Designing a minibinder against a bacterial AMP-binding enzyme

The target is a bacterial AMP-binding enzyme, possibly just one domain of it, and the binder is a helical protein of 72 residues.

Target sequence: MIIRGGENIYPREIEDLLFTHDSVADVSVVGLPHHEWGEIVAAFVQARPGATLTPDDLISHCAGRIASYKIPQVWEFVAKFPQTASGKIQKFALRDHYLSRAGQRLQPDDTDRREA

Starting binder: PSIAERLAALPKPTTMREFMARGQTLDRWIADPSLSDKERALIVRRMVEVRRGIMEHLEATGYFEALARAAQ

This is the structural model for those sequences.
């Protein structure tokens, strides 16, 4: 559950919608802390091999199907998700990894989505 | 007025509050069942632009830098 501006946002609702996109292989939705809003919504997406997938494609996919405040504000494309020994995606590890890389996004060269 | 004209008349959002309010406005417009596919596509394109603007705003206000520092 993500809490933003006094509203509850459920990652599974967003994940389920994103999974309906033919180019999405896997997805995990998490909250990132925000000083004013509490949290903002971030989506980590693994595209299917050979697919070209952009935030614009996924935003267009969500538009009109969920309220716009539930549409992720932050989009990150990943080659592989961090997982437990049982194969579960570790959302806290995704968030921590992204927070470490967020400082690197402040660099002028922002074209490489794998590792800055 | 046409959907294109109504979209053109909307002021450009410049704050996070304004970006979020614009999302609410476009949610109301896209809910109209009488929209043509072309009209719907114009509204969707604006929704994409609003989301892009949010990312640009977060970058411009140092949000990601503050996040990275808090994680250290």
């Amino acid at each position: 559950m993500i809490i933003r501006g006094g509203e509850n946002i459920y990652p599974r609702e967003i994940e389920d919608l994103l999974f309906t996109h033919d180019s999405v292989a896997d997805v995990s939705v998490v909250g990132l802390p925000h000083h004013e809003w509490g949290e903002i919504v971030a989506a980590f997406v693994q595209a299917r091999p050979g697919a070209t997938l952009t935030p614009d494609d996924l935003i267009s996919h969500c538009a009109g199907r969920i309220a716009s405040y539930k549409i992720p504000q932050v989009w990150e494309f990943v080659a592989k998700f961090p997982q437990t020994a049982s194969g579960k995606i570790q959302k806290f590890a995704l968030r921590d990894h992204y927070l470490s890389r967020a400082g690197q996004r402040l660099q002028p060269d922002d074209t490489d989505r794998r590792e800055a | 007025p046409s959907i294109a004209e109504r979209l053109a008349a909307l002021p450009k959002p410049t704050t996070m509050r304004e970006f979020m309010a614009r999302g609410q406005t476009l949610d109301r417009w896209i809910a109209d069942p009488s929209l043509s596919d072309k009209e719907r596509a114009l509204i969707v394109r604006r929704m994409v632009e609003v989301r892009r603007g949010i990312m640009e705003h977060l970058e411009a206000t140092g949000y990601f830098e503050a996040l990275a520092r808090a994680a250290q």

The site spans target helices bearing Asp56, Ile59, Ser68, Tyr98 and Leu99, strands bearing Arg4, Trp37 and Ile40, and nearby loops. All structures and binding effects here come from computation, not experiment. Each trial alters the best design so far and is judged against it.

1. Does phenylalanine in place of Val48, with lysine in place of Arg51, impair binding? Prediction: Yes, severely. In the binder's third helix, Val48 rests on the target's Asp56 and Ile59, while Arg51 lies against Ile59 and Ile71 and hydrogen-bonds to the backbone of Ser68 and Ile71. The variant has no reliable bound structure. Crowding by the ring or lost hydrogen bonds could be responsible.

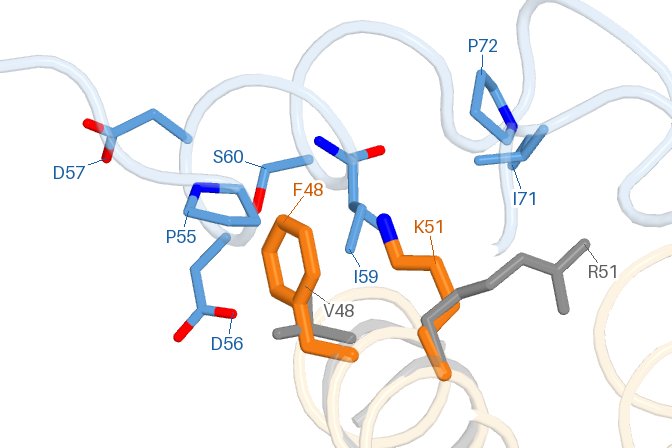
Phe48 and Lys51 overlaid on the earlier pose near target Asp56, Ile59 and Ile71, with old side chains gray, new ones orange and target residues blue. Dashes in these pictures mark polar contacts in a single prediction; the text counts only contacts that most of the models share.

2. Does phenylalanine in place of Met20 render the binder less effective? Prediction: No, more effective. This second-helix position keeps its contacts with the target's Arg4 and Trp37 and adds Gln73. A flat ring probably covers these side chains better, although binder Tyr63 and Glu65 stop packing against target Pro33 and Leu106, respectively. Phe20 is carried forward.

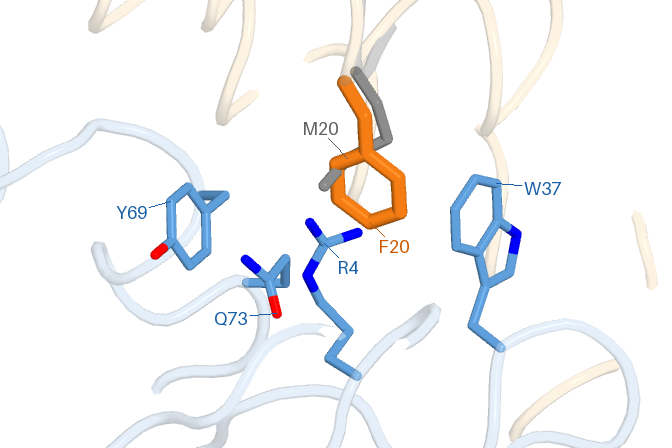
Phe20 replacing methionine beside target Arg4, Trp37, Tyr69 and Gln73.

3. Suppose lysine goes in place of Met47. What happens to binding? Prediction: It decreases sharply. Methionine in the third helix lies against the target's Ala63, whereas the lysine variant cannot be placed with confidence. A charged tip seems a poor match for this nonpolar contact.

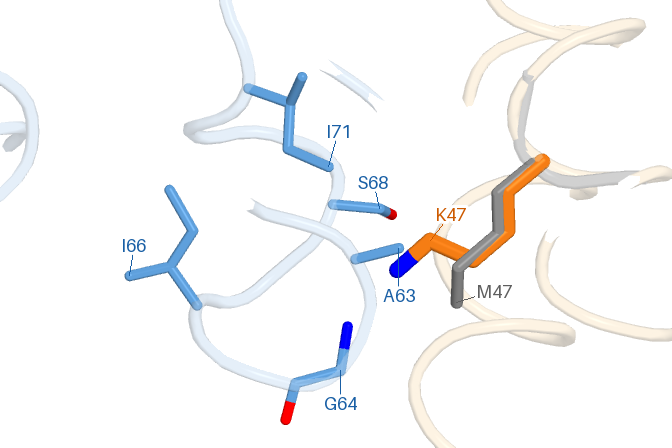
Lys47 overlaid on the earlier pose near target Ala63 and Gly64.

4. Is binding preserved, improved or reduced with lysine in place of Met47 and arginine in place of Ala68? Prediction: Greatly reduced. The original residues touch the target's Ala63 and Ala102, respectively, and no dependable complex emerges without them. Lys47 is already damaging alone, so this says little about Arg68 in the fourth helix.

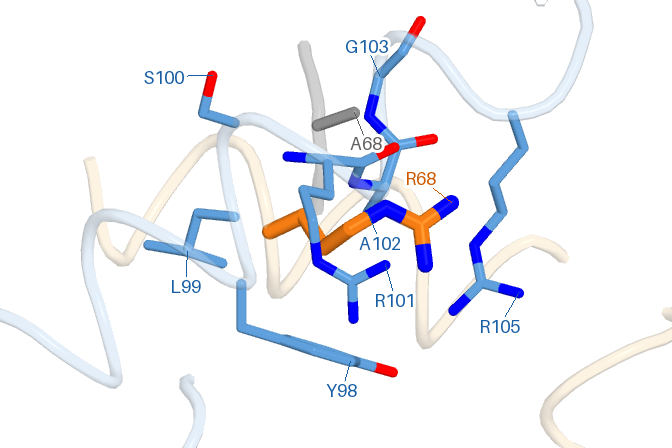
Arg68 overlaid on the earlier pose near target Tyr98, Leu99 and Ala102.

5. Does tryptophan in place of Phe64 leave binding unchanged? Prediction: No, it goes down. The larger fourth-helix ring retains the target's Val74 and Tyr98 and reaches Leu32. Binder Glu65 regains target Leu106, while binder Ala68 loses target Ala102. These contacts do not clearly explain the decline.

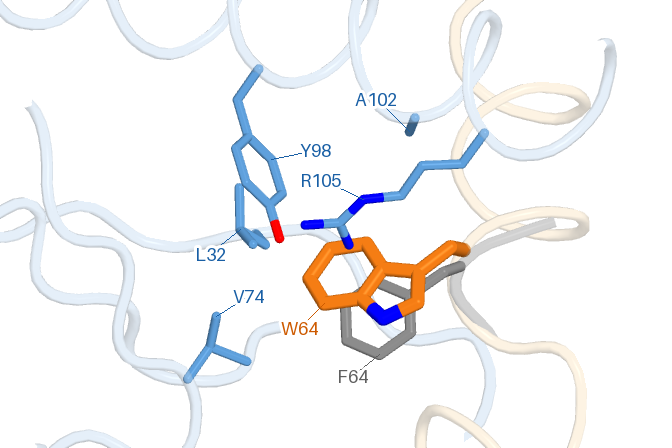
Trp64 replacing phenylalanine among target Leu32, Val74 and Tyr98.

6. What verdict would you give leucine in place of Arg51, with arginine in place of Ala68? Prediction: Very unfavourable; binding falls steeply. In the best design so far, Arg51 leans on the target's Ile59 and Ala68 on its Ala102. The variant's placement is uncertain. Leucine's side chain cannot hydrogen-bond and arginine adds bulk and charge, but their effects cannot be separated.

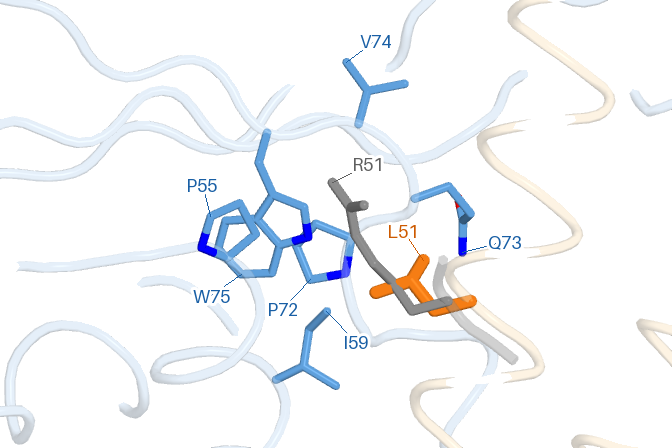
Leu51 overlaid on the earlier pose near target Ile59, Pro72 and Gln73.

7. Does isoleucine in place of Phe20 impair binding? Prediction: Yes, badly. Isoleucine keeps the target's Trp37 but loses Arg4 and Gln73. Hydrophobicity alone appears insufficient: this short, branched side chain lacks the reach of methionine or phenylalanine.

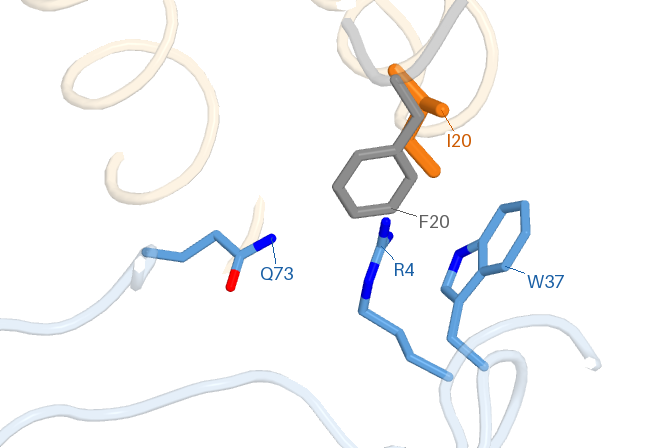
Ile20 replacing phenylalanine near target Arg4, Trp37 and Gln73.

8. Does leucine in place of Phe64, with phenylalanine in place of Ala68, render the binder less effective? Prediction: Yes, less effective. Leu64 gives up the target's Val74 and Tyr98 and only grazes Leu32 and Leu99, while Phe68 trades target Ala102 for Leu99. Binder Tyr63 and Leu67 pick up target Pro33 and Leu32, respectively. Lost aromatic packing at position 64 is a plausible cause, though neither substitution is tested alone.

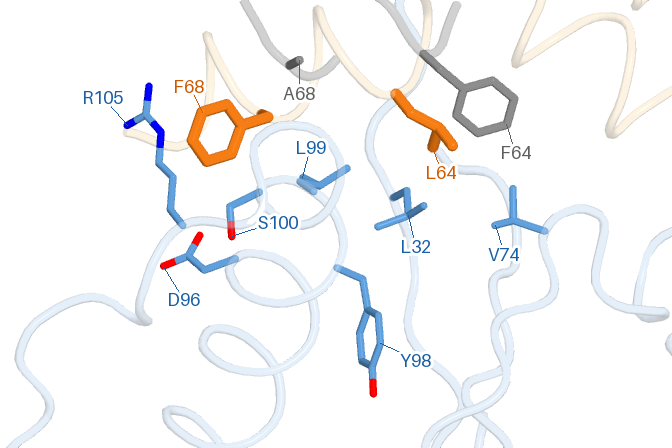
Leu64 and Phe68 near target Leu32, Val74, Tyr98 and Leu99.

9. Suppose glutamate goes in place of Asp27 and tyrosine in place of Val48. What happens to binding? Prediction: It drops a long way. Asp27, in the second helix, sits against the target's Ala67 and Ser68, hydrogen-bonding to both the backbone and side chain of that serine. Val48 fits against target Asp56, Ile59 and Ser60. The variant finds no convincing pose, perhaps because the longer acid misaligns those bonds or the ring lacks room.

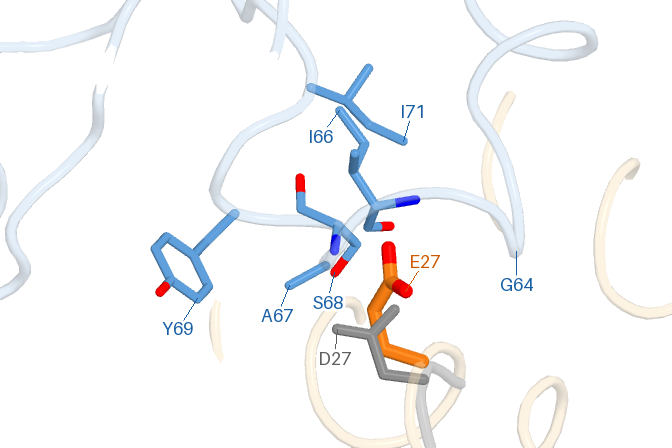
Glu27 overlaid on the earlier pose near target Ala67, Ser68 and Tyr69.

10. Is binding preserved, improved or reduced with phenylalanine in place of Gly23 and leucine in place of Tyr63? Prediction: Strongly reduced. Gly23, in the second helix, makes a backbone hydrogen bond to the target's Ser68. Tyr63, in the fourth, bonds to the backbone of target Pro33 and nestles against His34 and Ile40. The variant has no trustworthy pose. Either added bulk at 23 or loss of the hydroxyl-bearing ring at 63 could account for this.

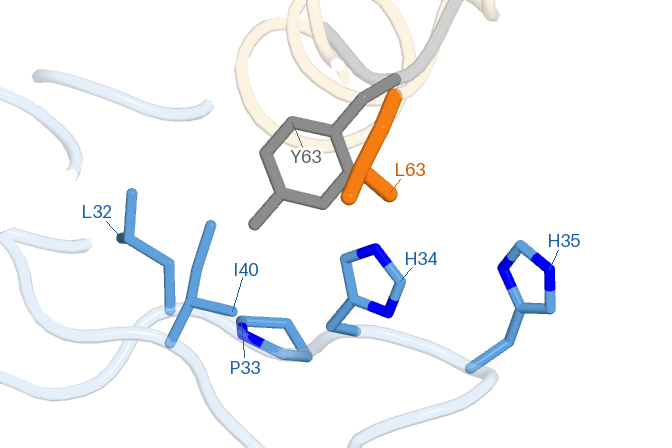
Leu63 overlaid on the earlier pose near target Pro33, His34 and Ile40.

11. Does alanine in place of Met47 leave binding unchanged? Prediction: No, it goes far down. Methionine's packing against the target's Ala63 gives way to glancing contact with Ile59 and Ala63, and the binder shifts. Together with the lysine result, this suggests that the position needs both length and nonpolar character.

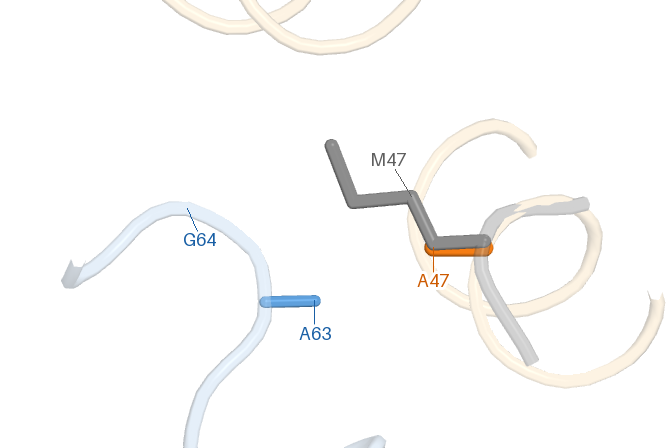
Ala47 replacing methionine near target Ala63 and Gly64.

12. What verdict would you give serine in place of Phe20, with lysine in place of Arg52? Prediction: Unfavourable; binding goes down heavily. Serine only brushes the target's Arg4 and Trp37 and misses Gln73. Lys52, in the third helix, preserves the salt bridge to target Asp56, and binder Tyr63 regains packing on target Pro33. Losing the ring is the likelier cause, as the isoleucine result suggests, but lysine may contribute.

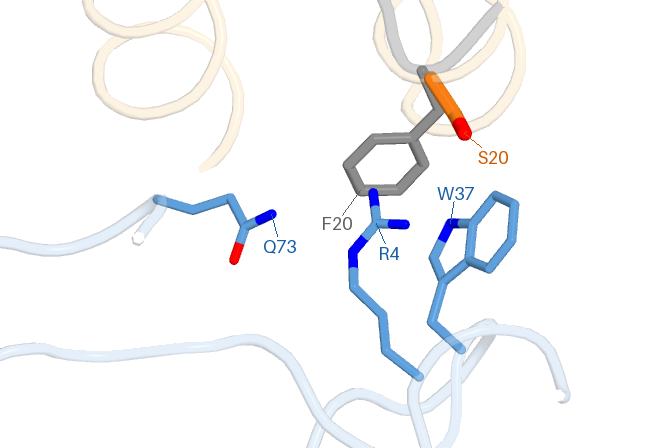
Ser20 replacing phenylalanine near target Arg4, Trp37 and Gln73.

13. Does lysine in place of Gly23 impair binding? Prediction: Yes, greatly. Glycine's backbone approaches closely enough to bond with the target's Ser68, and with lysine no credible complex is found. There is probably too little space for a large side chain, which would also fit the earlier phenylalanine variant.

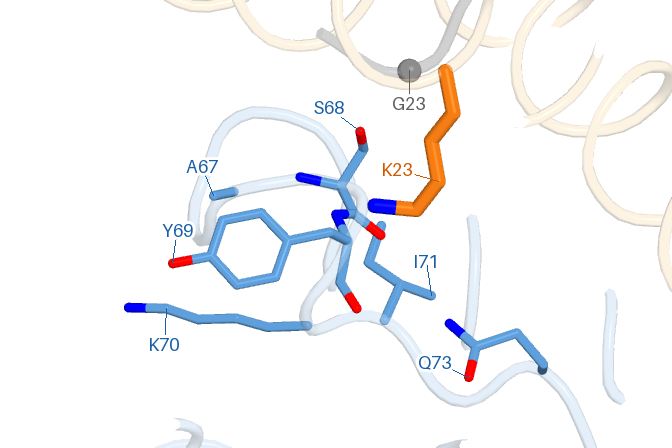
Lys23 overlaid on the earlier pose near target Ala67, Ser68 and Tyr69.

14. Does isoleucine in place of Ala68 render the binder less effective? Prediction: No; about equally effective. Alanine's contact with the target's Ala102 disappears and isoleucine finds no lasting partner, while binder Tyr63 regains packing on target Pro33. The Ala102 contact seems dispensable. With no clear gain, Ala68 stays.

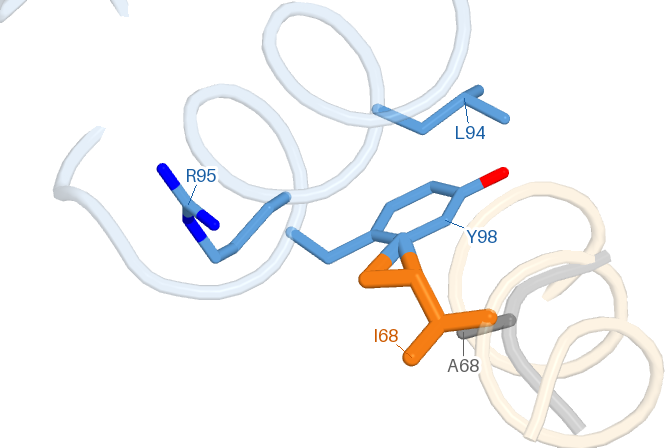
Ile68 near target Leu94, Arg95 and Tyr98, with the earlier binder overlaid on the new pose.

15. Suppose threonine goes in place of Ile30. What happens to binding? Prediction: It decreases substantially. Isoleucine in the second helix covers the target's Gly64, whereas threonine makes no consistent contact. Glycine leaves its backbone exposed, and the smaller, more polar threonine is probably too short to cover it.

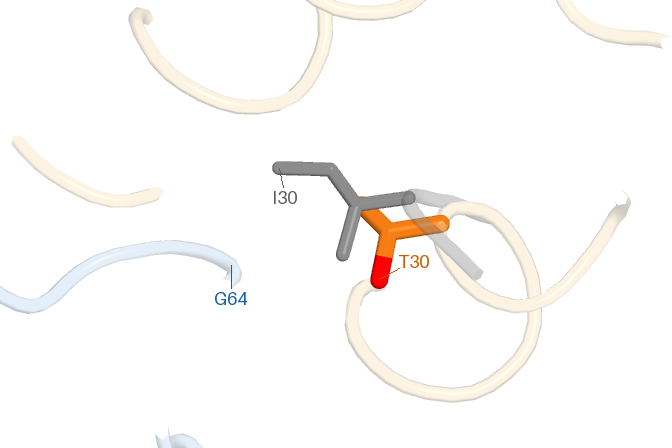
Thr30 replacing isoleucine near target Gly64.

16. Is binding preserved, improved or reduced with lysine in place of Met47 and asparagine in place of Tyr63? Prediction: Much reduced. The side chains that meet the target's Ala63 and its Pro33, His34 and Ile40 are both replaced, and no reliable pose remains. Asparagine lacks tyrosine's reach, but Lys47 alone could explain the result.

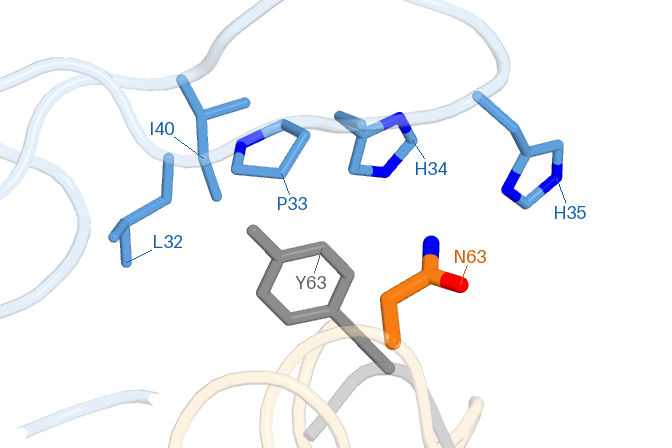
Asn63 overlaid on the earlier pose near target Pro33, His34 and Ile40.

17. Does glutamine in place of Arg51, with arginine in place of Met55, leave binding unchanged? Prediction: No, it goes up greatly. Where Arg51 packs only against the target's Ile59, Gln51 also meets Ile71 and hydrogen-bonds to the Ser68 backbone. Arg55, one turn along the third helix, only skims target Gln73, as methionine does, and binder Phe20 gains target Tyr69. A compact, neutral amide may fit this partly nonpolar spot better, but the credit belongs to the pair. Both are carried forward.

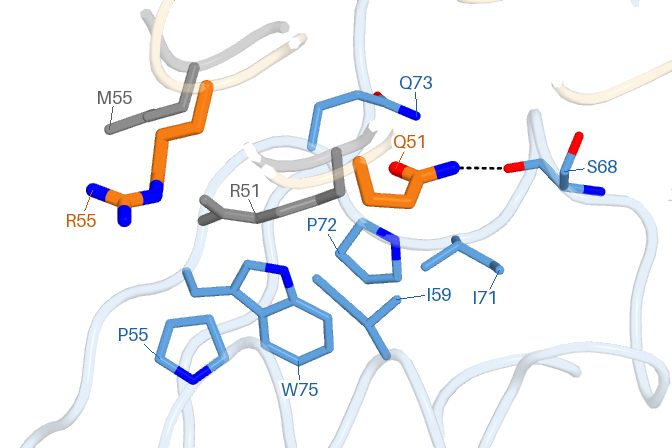
Gln51 and Arg55 near target Ile59, Ser68, Ile71 and Gln73.

The overall best design carries Phe20, Gln51 and Arg55. It is predicted to bind far better than the starting binder, with a confidently modelled interface.

Final binder: PSIAERLAALPKPTTMREFFARGQTLDRWIADPSLSDKERALIVRRMVEVQRGIREHLEATGYFEALARAAQ

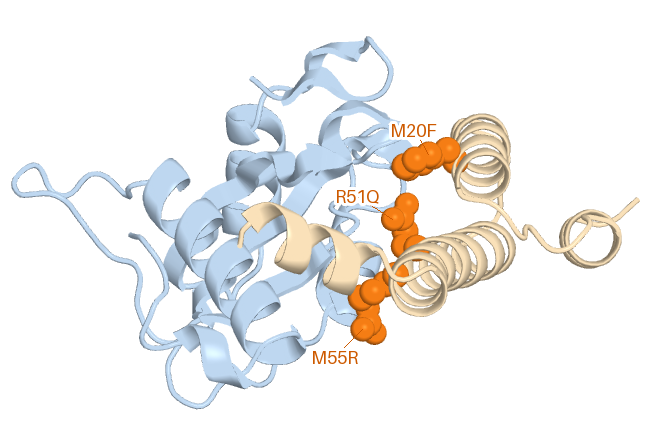
The final complex, with the target pale blue, the binder pale orange and side chains that differ from the start as orange spheres.

For this target, the predictions favour an aromatic ring at binder position 20, spanning the target's Arg4, Trp37, Tyr69 and Gln73. They favour nonpolar side chains with enough reach at 30 and 47, isoleucine over target Gly64 and methionine over target Ala63, and phenylalanine at 64 against target Val74 and Tyr98. The target's Ser68 is a hydrogen-bonding hub, served by binder Gly23, Asp27 and Gln51, the last accompanied by Arg55.

Binder Asp27, Val48, Arg52 and Tyr63 are reasonable to keep for their modelled contacts, though each is changed only in combination. Position 68 tolerates isoleucine without predicted benefit. The predictions argue against large side chains at 23, short ones at 20, 30 or 47, lysine at 47, tryptophan at 64 and, less certainly, aromatic rings at 48.